# Binding the helix-and-strand face of Rrf2: a worked study

How does a small protein hold a surface that is greasy in one spot and charged in the next? The target here is Protein rrf2 from Desulfovibrionaceae, a member of a family of bacterial transcription regulators. The binder is an 80-residue miniprotein. All structures and binding outcomes below are computed; none has been measured in a laboratory.

Target sequence: MRCQDCLFHISRLDDFHEETMRITTKSRYATRMVLDIAVHGQHGPVLSRDIAERQDIPLKYLEKLIRELRKAGLIVSRRGPQGGHTLAIPATDITVGDIVRIMECPPKYDDCACADNDCEGCPMAEGCLTRNIWVETTRCMFEKLDSFVIGELIK

Starting binder sequence: QWEDFIFRLPDASATFRLRARRRGGRLEVEASASPGASRRERRIARRALRRLRPSLKKLETPEQAAFAFGILLRRVAREQ

Predicted complex (target, then binder):
């Protein structure tokens, strides 16, 4: 059930192209946000509206993505005139794969997850011949995504 | 009370465990590799925990600590 939500969430036909791009687009925007915070956060917390302006992202959409990144613990937010967003983990320890996992996958550590690519214990595992294709494809995708370290990208 | 989080790495036979709780307004964490883990796997767990500790005061929940630990496990494993 949850295995399919990470990579192969097929929306309604009228949304097919945008939802396929939106799986990529959501992660693209989140990656740009994290990069923006990594670059501009060296001088203090970064404001949502400044990220939205620099990255040309609608502020409402950006704030939704910020809530997801904050809930996961990747960014920390402070209110007030000196407030804004900072990374909770050094940029040199964050990969694009980490961002994609937050944006596209439920937080799973022992389920049939994007990162684990393991269907052991799944009720349908024995009859699921095509599941191995998706598990292996997912594993390969994240291997590549994890090769892109945020701290290296901003150099 | 302690919450337990289990992690798997693609090329590791061992599993990794983070125990986390919030006590006195602070996150406390412990990490280990499963019994029978190799020397490399135990070193990965130890190094990931060490890297996690400076971030703990920025985090609010055991779940956030677990997400951060998972990130650091993958990073440390890839460096070796």

The site mixes three kinds of chemistry. The target's L74, V76, A88 and I89 offer nonpolar surface, its D93, D98 and D146 carry negative charge, and its R70, K71 and R101 carry positive charge. The binder meets this with two helices and the loop between them. In the starting model, binder R51 and R74 form salt bridges with target D93 and D98, Q64 and R75 hydrogen-bond to the target's backbone, and F67, A68 and I71 lie along the middle of the contact. Each step below is compared with the current lead, which at first is this starting design.

## F5V

F5 lies on the binder's first strand and has no steady contact with the target. The change to V5 trims an aromatic ring to a small branched side chain. How would you summarise its consequence for binding?

Predicted binding is essentially unaltered, and the lead stays as it is. V5 has no steady target contact either. A residue that touches nothing before or after probably has little direct say in binding.

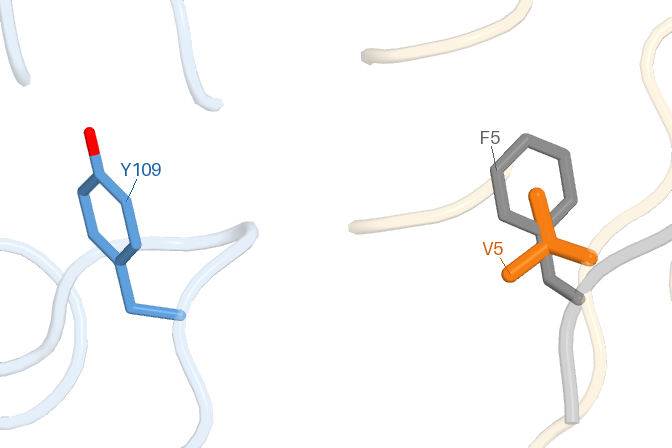
Close-up of F5V on the binder, with the old side chain in gray, the new one in orange and target residue Y109 in blue. Each close-up shows one of several predicted models, with close polar atoms joined by dashes; some don't hold up in repeat predictions, and the text doesn't count them.

## F7I with L59H

Two changes arrive together. F7, on the first strand, rests against target Y109; L59, in the loop between the helices, sits against target G73. With budget only for variants that improve binding, would you pay for this pair?

It doesn't qualify: predicted binding drops by a large margin, and the lead is kept. I7 loses Y109, and H59 makes only slight contact with G73 and A88, although K58 gains a hydrogen bond to the backbone of target L87. Trading a ring and a greasy side chain for a smaller and a more polar one may cost nonpolar contact, but the pair can't say which change matters more.

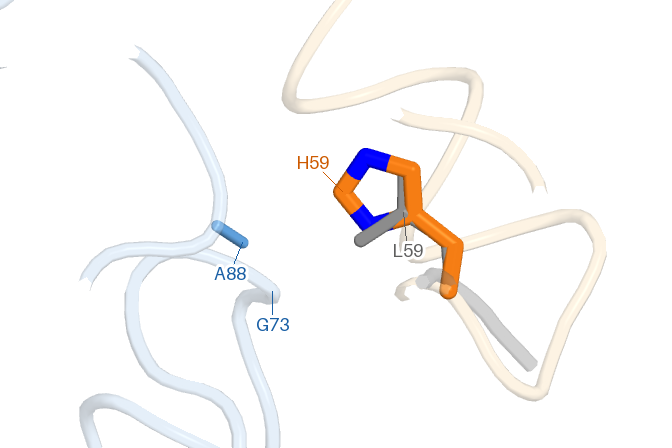
Close-up of L59H on the binder, with target residues G73 and A88.

## P10S with Q64N

P10 is a loop residue with no steady target contact. Q64, on the second helix, hydrogen-bonds to the backbone of target R70 and K71 and lies against G73. The changes make these S10 and N64. If the variant were built, would it beat the current lead?

Probably not; it is predicted to fall short, and the lead remains. N64 keeps the bond to K71's backbone and the contact with G73 but loses the bond to R70. Elsewhere, E60 gains a salt bridge with R70, while L59 and A68 lose their contacts with G73 and I89. Asparagine is shorter than glutamine, which may explain its reduced reach, though P10S came along too.

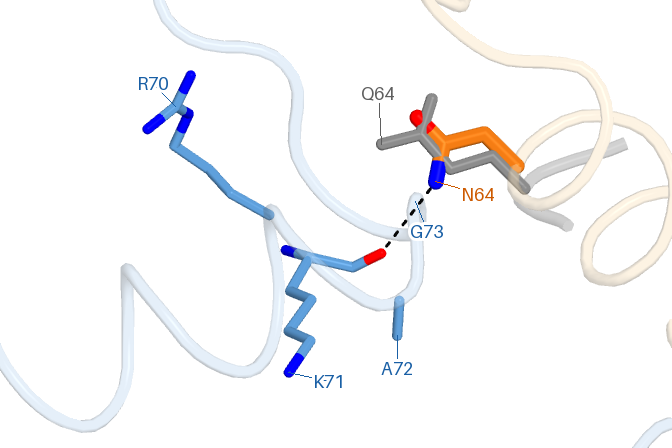
Close-up of Q64N on the binder, with target residues R70, K71, A72 and G73.

## I71R

I71 sits mid-way along the second helix, against target D98. The change puts a long, positively charged arginine there, close to an acid. Up, down or flat: where does binding go?

Down, and far down, by prediction, so isoleucine stays. R71 hydrogen-bonds to the backbone of A72 and touches L74 and D98, yet the whole binder shifts in its pose. The likely trouble is size and charge: a nearby acid doesn't make up for forcing a long cation into a partly nonpolar spot.

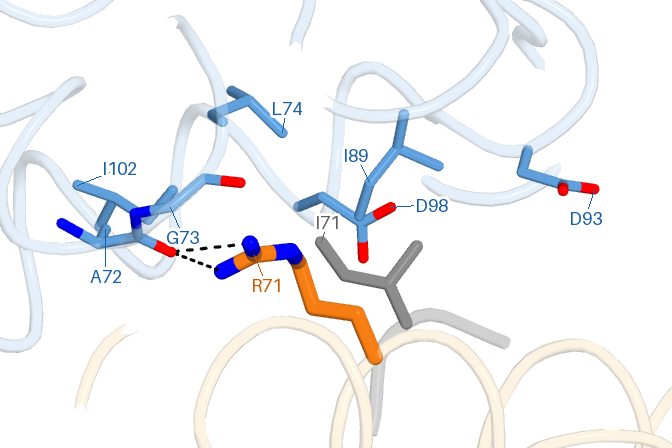
Close-up of I71R on the binder, with target residues including A72, L74, I89 and D98.

## F5A with S55E

F5 again has no steady contact. S55, on the first helix, hydrogen-bonds to the backbone of target A88. The changes give A5 and a longer, negatively charged E55. Would they strengthen the binder's grip?

No, the grip is predicted to weaken, and the lead is unchanged. A5 still touches nothing, while E55 gives up the bond at A88 and lies against P90. Placing a charge beside nonpolar A88 and P90 is a plausible cost, though the two changes were not separated.

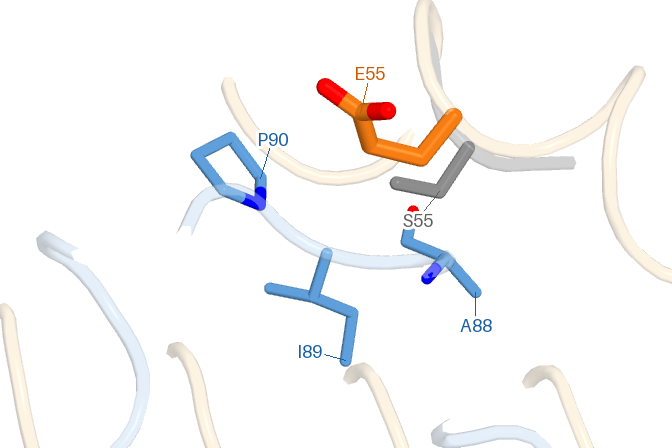
Close-up of S55E on the binder, with target residues A88, I89 and P90.

## I71V

Back to I71, which touches target D98. This change is gentle: valine is also nonpolar and branched, but one carbon smaller. What is the consequence for binding?

Binding is predicted to be much enhanced, and I71V is carried forward as part of the new current lead. V71 now touches I89 as well as D98, and neighboring F67 gains contact with L74. The smaller side chain may let the helix settle closer to the target's nonpolar patch.

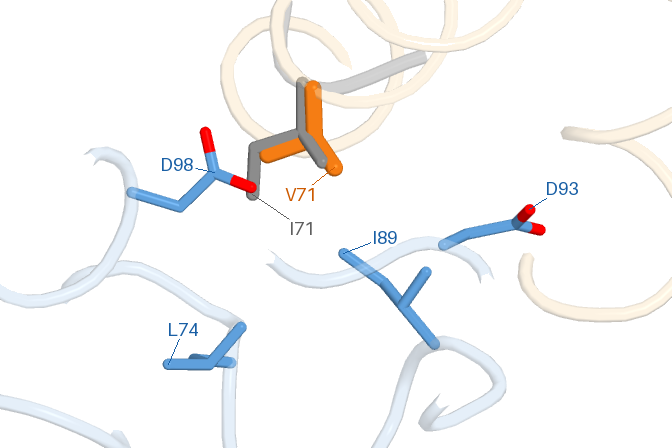
Close-up of I71V on the binder, with target residues L74, I89, D93 and D98.

## Q64E with R75Y

In the new lead, Q64 hydrogen-bonds to the backbone of R70 and touches G73. R75, further along the same helix, hydrogen-bonds to the backbone of T92 and lies against D93 and V149. The changes make one residue acidic and the other aromatic. Does the pair earn a place in a budget reserved for improvements?

It doesn't; predicted binding falls sharply, and the lead holds. The model finds no reliable placement for either new side chain, so there are no contacts to interpret. Losing R75's positive charge next to D93 may contribute, but the share owed to each change is unknown.

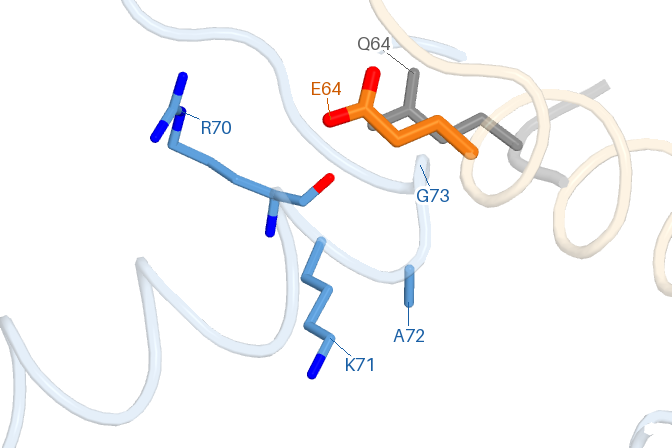
Close-up of Q64E on the binder, with target residues R70, K71, A72 and G73.

## R74W

R74, on the second helix, forms a salt bridge with target D98 and also lies against R101, despite their matching charges. The change replaces it with a large, uncharged tryptophan. Would the variant beat the current lead?

Probably not; it is expected to fall far short, and R74 stays. The variant's position on the target can't be modelled with confidence. Tryptophan can't form the salt bridge with D98, which is a reasonable suspect.

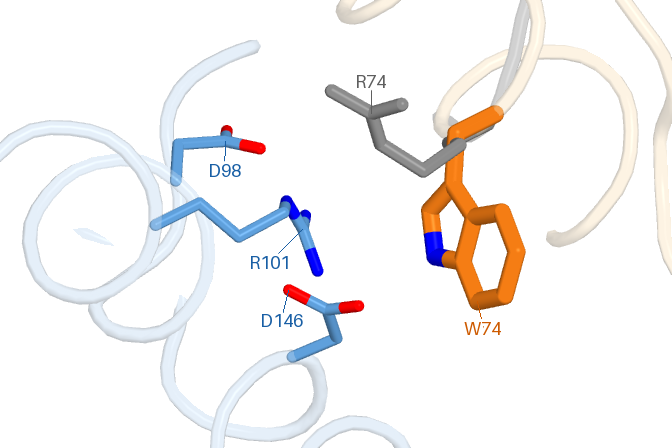
Close-up of R74W on the binder, with target residues D98, R101 and D146.

## R74N

The same arginine, with the same partners D98 and R101, now becomes asparagine: polar but short and neutral. Up, down or flat?

Down by a wide margin, according to the prediction, and the lead is kept. N74 finds a hydrogen bond to target D146, but the salt bridge to D98 and the contact with R101 are gone. One neutral hydrogen bond probably can't replace what the longer, charged side chain does.

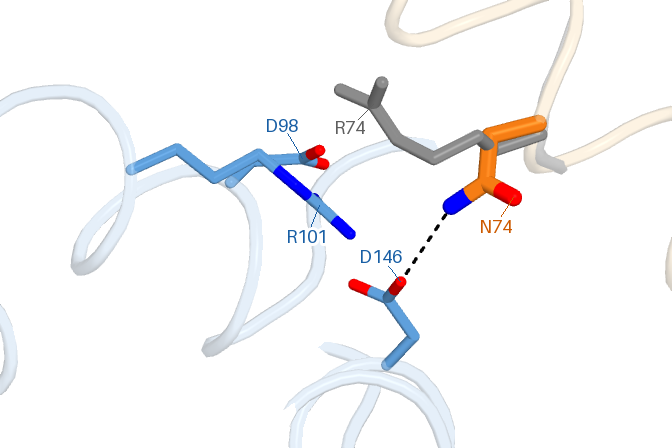
Close-up of R74N on the binder, with target residues D98, R101 and D146.

## L59T with R78Q

L59 touches target G73 from the loop. R78, near the end of the second helix, lies against D146 and S147. The changes bring in a smaller, more polar T59 and a neutral Q78. Would they help the binder hold on?

No, the hold is predicted to weaken greatly, and neither change is kept. T59 has no steady contact, while Q78 hydrogen-bonds to the backbone of D146. F67 gains I89, but binder D11 now sits near target E143, acid facing acid. Lost nonpolar contact at 59 and lost positive charge at 78 are both candidates, and this step can't choose between them.

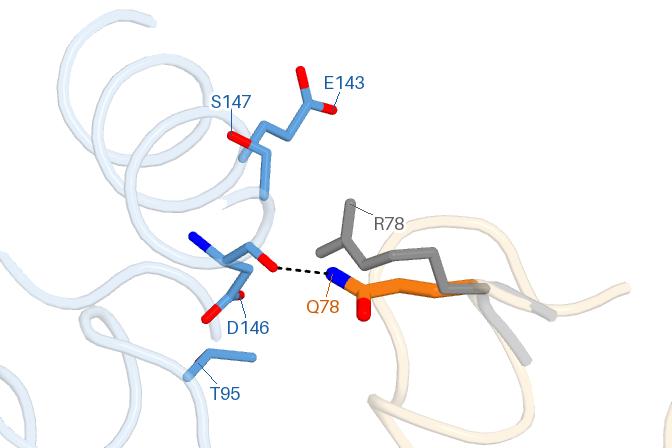
Close-up of R78Q on the binder, with target residues T95, E143, D146 and S147.

## R75W

R75 hydrogen-bonds to the backbone of T92 and lies against D93 and V149. Here it alone becomes tryptophan. How would you sum up the effect on binding?

Binding is predicted to be strongly reduced, so arginine remains. W75 still touches D93 and V149 and hydrogen-bonds to D93's backbone, but K58, L59 and A68 lose their contacts with A88, G73 and I89. The bulky ring may fit locally while disturbing the rest of the interface.

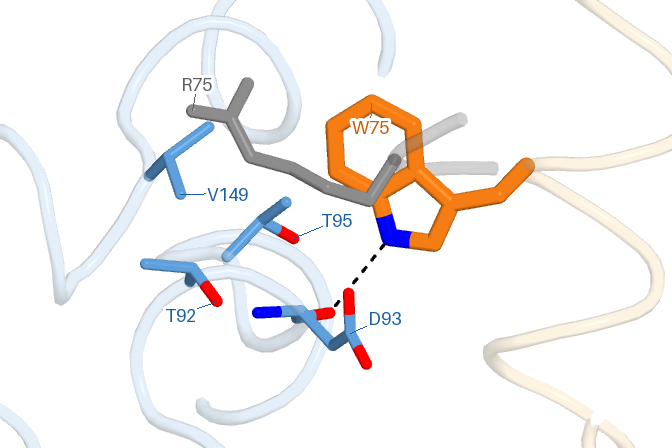
Close-up of R75W on the binder, with target residues T92, D93, T95 and V149.

## Q64V

Q64, bonded to the backbone of R70 and resting against G73, becomes valine, which is nonpolar and shorter. Is this one worth buying if only gains count?

It isn't; predicted binding goes down steeply, and Q64 stays. The model can't settle on a pose. Valine's side chain can't hydrogen-bond, so the link to the target's backbone would be lost, which probably matters.

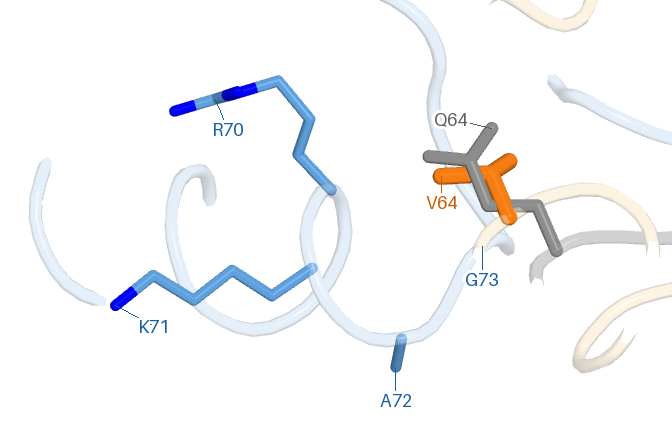
Close-up of Q64V on the binder, with target residues R70, K71, A72 and G73.

## R74K

R74 pairs with D98 and lies against R101. Lysine keeps the positive charge but has a slimmer, differently shaped end. Would this version outdo the current lead?

Probably not; it is predicted to come out worse, and the lead stands. K74 keeps the salt bridge with D98 but swaps its contact with R101 for one with D146. Charge alone therefore seems insufficient; arginine's broader, flatter end group may suit this spot better.

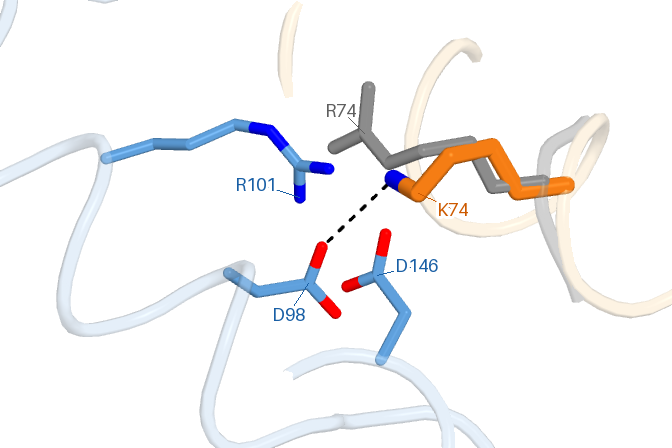
Close-up of R74K on the binder, with target residues D98, R101 and D146.

## F67M with V71L

F67 touches target L74 and I102, and V71 touches I89 and D98. Both changes keep the side chains nonpolar, swapping a ring for a flexible chain and valine for the larger leucine. Up, down or flat?

Down, and heavily, in the prediction; the lead keeps F67 and V71. M67 touches only A72, L71 keeps D98 but not I89, and R74 loses its salt bridge with D98. Greasiness alone seems not to be enough, and shape probably counts, though the two changes share the blame.

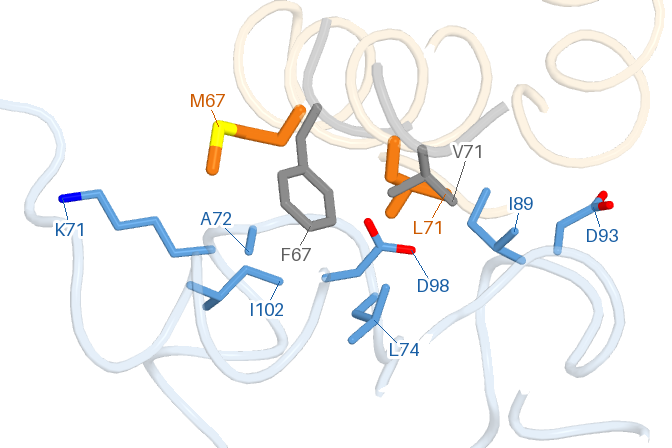
Close-up of F67M and V71L on the binder, with target residues including A72, L74, I89, D98 and I102.

## R51Y with S55D

Both residues are on the first helix. R51 forms a salt bridge with target D93, and S55 hydrogen-bonds to the backbone of A88. The changes bring in a neutral ring and a negative charge. Does the binder grip better?

No, its grip is predicted to loosen considerably, and both changes are dropped. Y51 has no steady contact, D55 only grazes A88 and P90, and the pose shifts, costing R75 its contacts with T92 and V149. Removing a positive charge that faces D93 is a likely factor, but the pair doesn't isolate it.

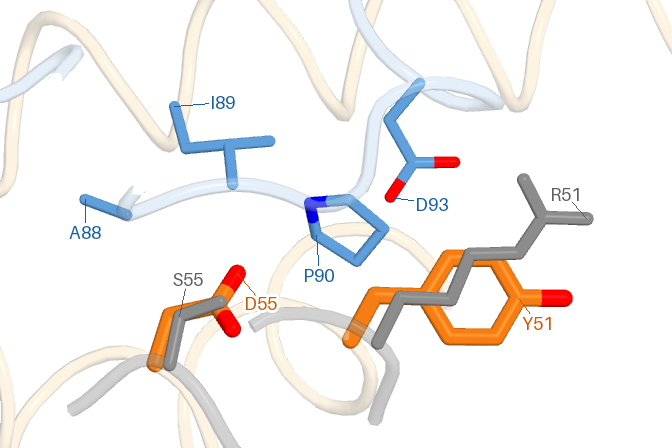
Close-up of R51Y and S55D on the binder, with target residues A88, I89, P90 and D93.

## K58E with R74Y

K58, at the end of the first helix, hydrogen-bonds to the backbone of L87 and lies against A88. R74 pairs with D98 and touches R101. One change reverses a charge and the other removes one. What happens to binding?

It is predicted to be greatly reduced, and the lead is untouched. Neither new side chain has a trustworthy position. Both changes strip positive charge from a binder facing several acids, a plausible cause that can't be divided between them.

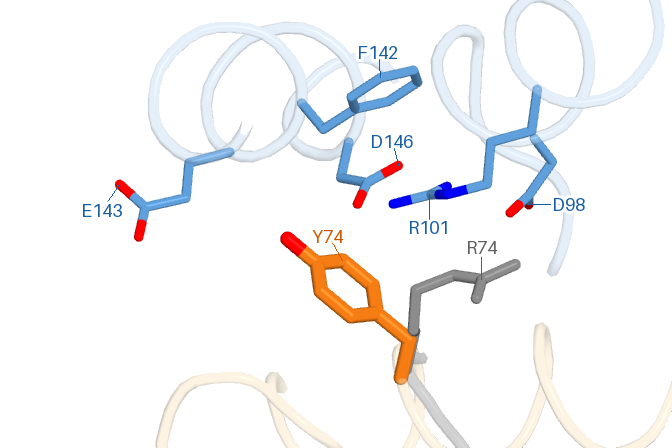
Close-up of R74Y on the binder, laid onto the earlier design's pose, with target residues including D98, R101 and D146.

## S55A with A68I

S55 hydrogen-bonds to the backbone of A88, and A68, on the second helix, touches I89. The changes remove a hydroxyl at 55 and add nonpolar bulk at 68. Do they deserve the budget?

They qualify: binding is predicted to improve plainly, and both changes are carried forward. A55 makes only light contact with A88 and I89, while I68 reaches G73, L74 and I89. F67 loses L74 and V71 loses I89. The larger nonpolar surface at 68 may outweigh the lost hydrogen bond, but the two changes were not tested apart.

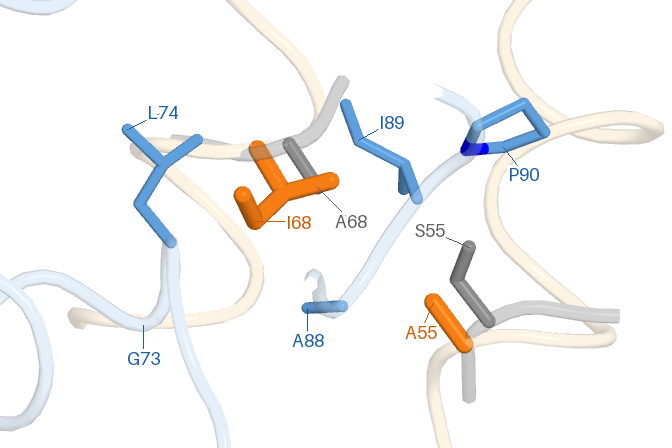
Close-up of S55A and A68I on the binder, with target residues G73, L74, A88, I89 and P90.

## The best design and what this target wants

The overall best design is the starting binder with I71V, S55A and A68I, and its predicted binding is far better than the start's.

Final binder sequence: QWEDFIFRLPDASATFRLRARRRGGRLEVEASASPGASRRERRIARRALRRLRPALKKLETPEQAAFIFGVLLRRVAREQ

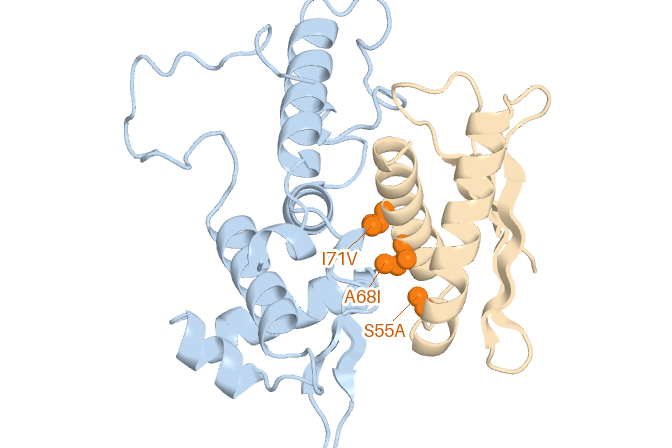
The whole final complex, with the target in pale blue, the binder in pale orange and the side chains that differ from the start shown as orange spheres.

The predictions favor a compact nonpolar center flanked by well-placed positive charge. At binder position 71, valine is preferred to isoleucine, and arginine does badly; leucine also fails, though alongside F67M. At 68, isoleucine looks useful against G73, L74 and I89, with the caveat that S55A came with it. Phenylalanine at 67 and leucine at 59 are best kept, although their replacements were only tried in pairs.

Position 74 gives the firmest lesson: arginine beats tryptophan, asparagine and even lysine, so both charge and shape appear to matter near D98 and R101. Arginine is also favored at 75, where tryptophan alone fails. R51, K58 and R78 seem worth keeping near D93, A88 and D146, but the evidence there is shared with other changes.

At 64, glutamine is preferred, most clearly over valine, for its bonds to the target's backbone. At 55, small and neutral looks safer than acidic. What to avoid, then, is acid on the binder's side of this site, bulky rings in place of its arginines, and long or charged side chains at 71.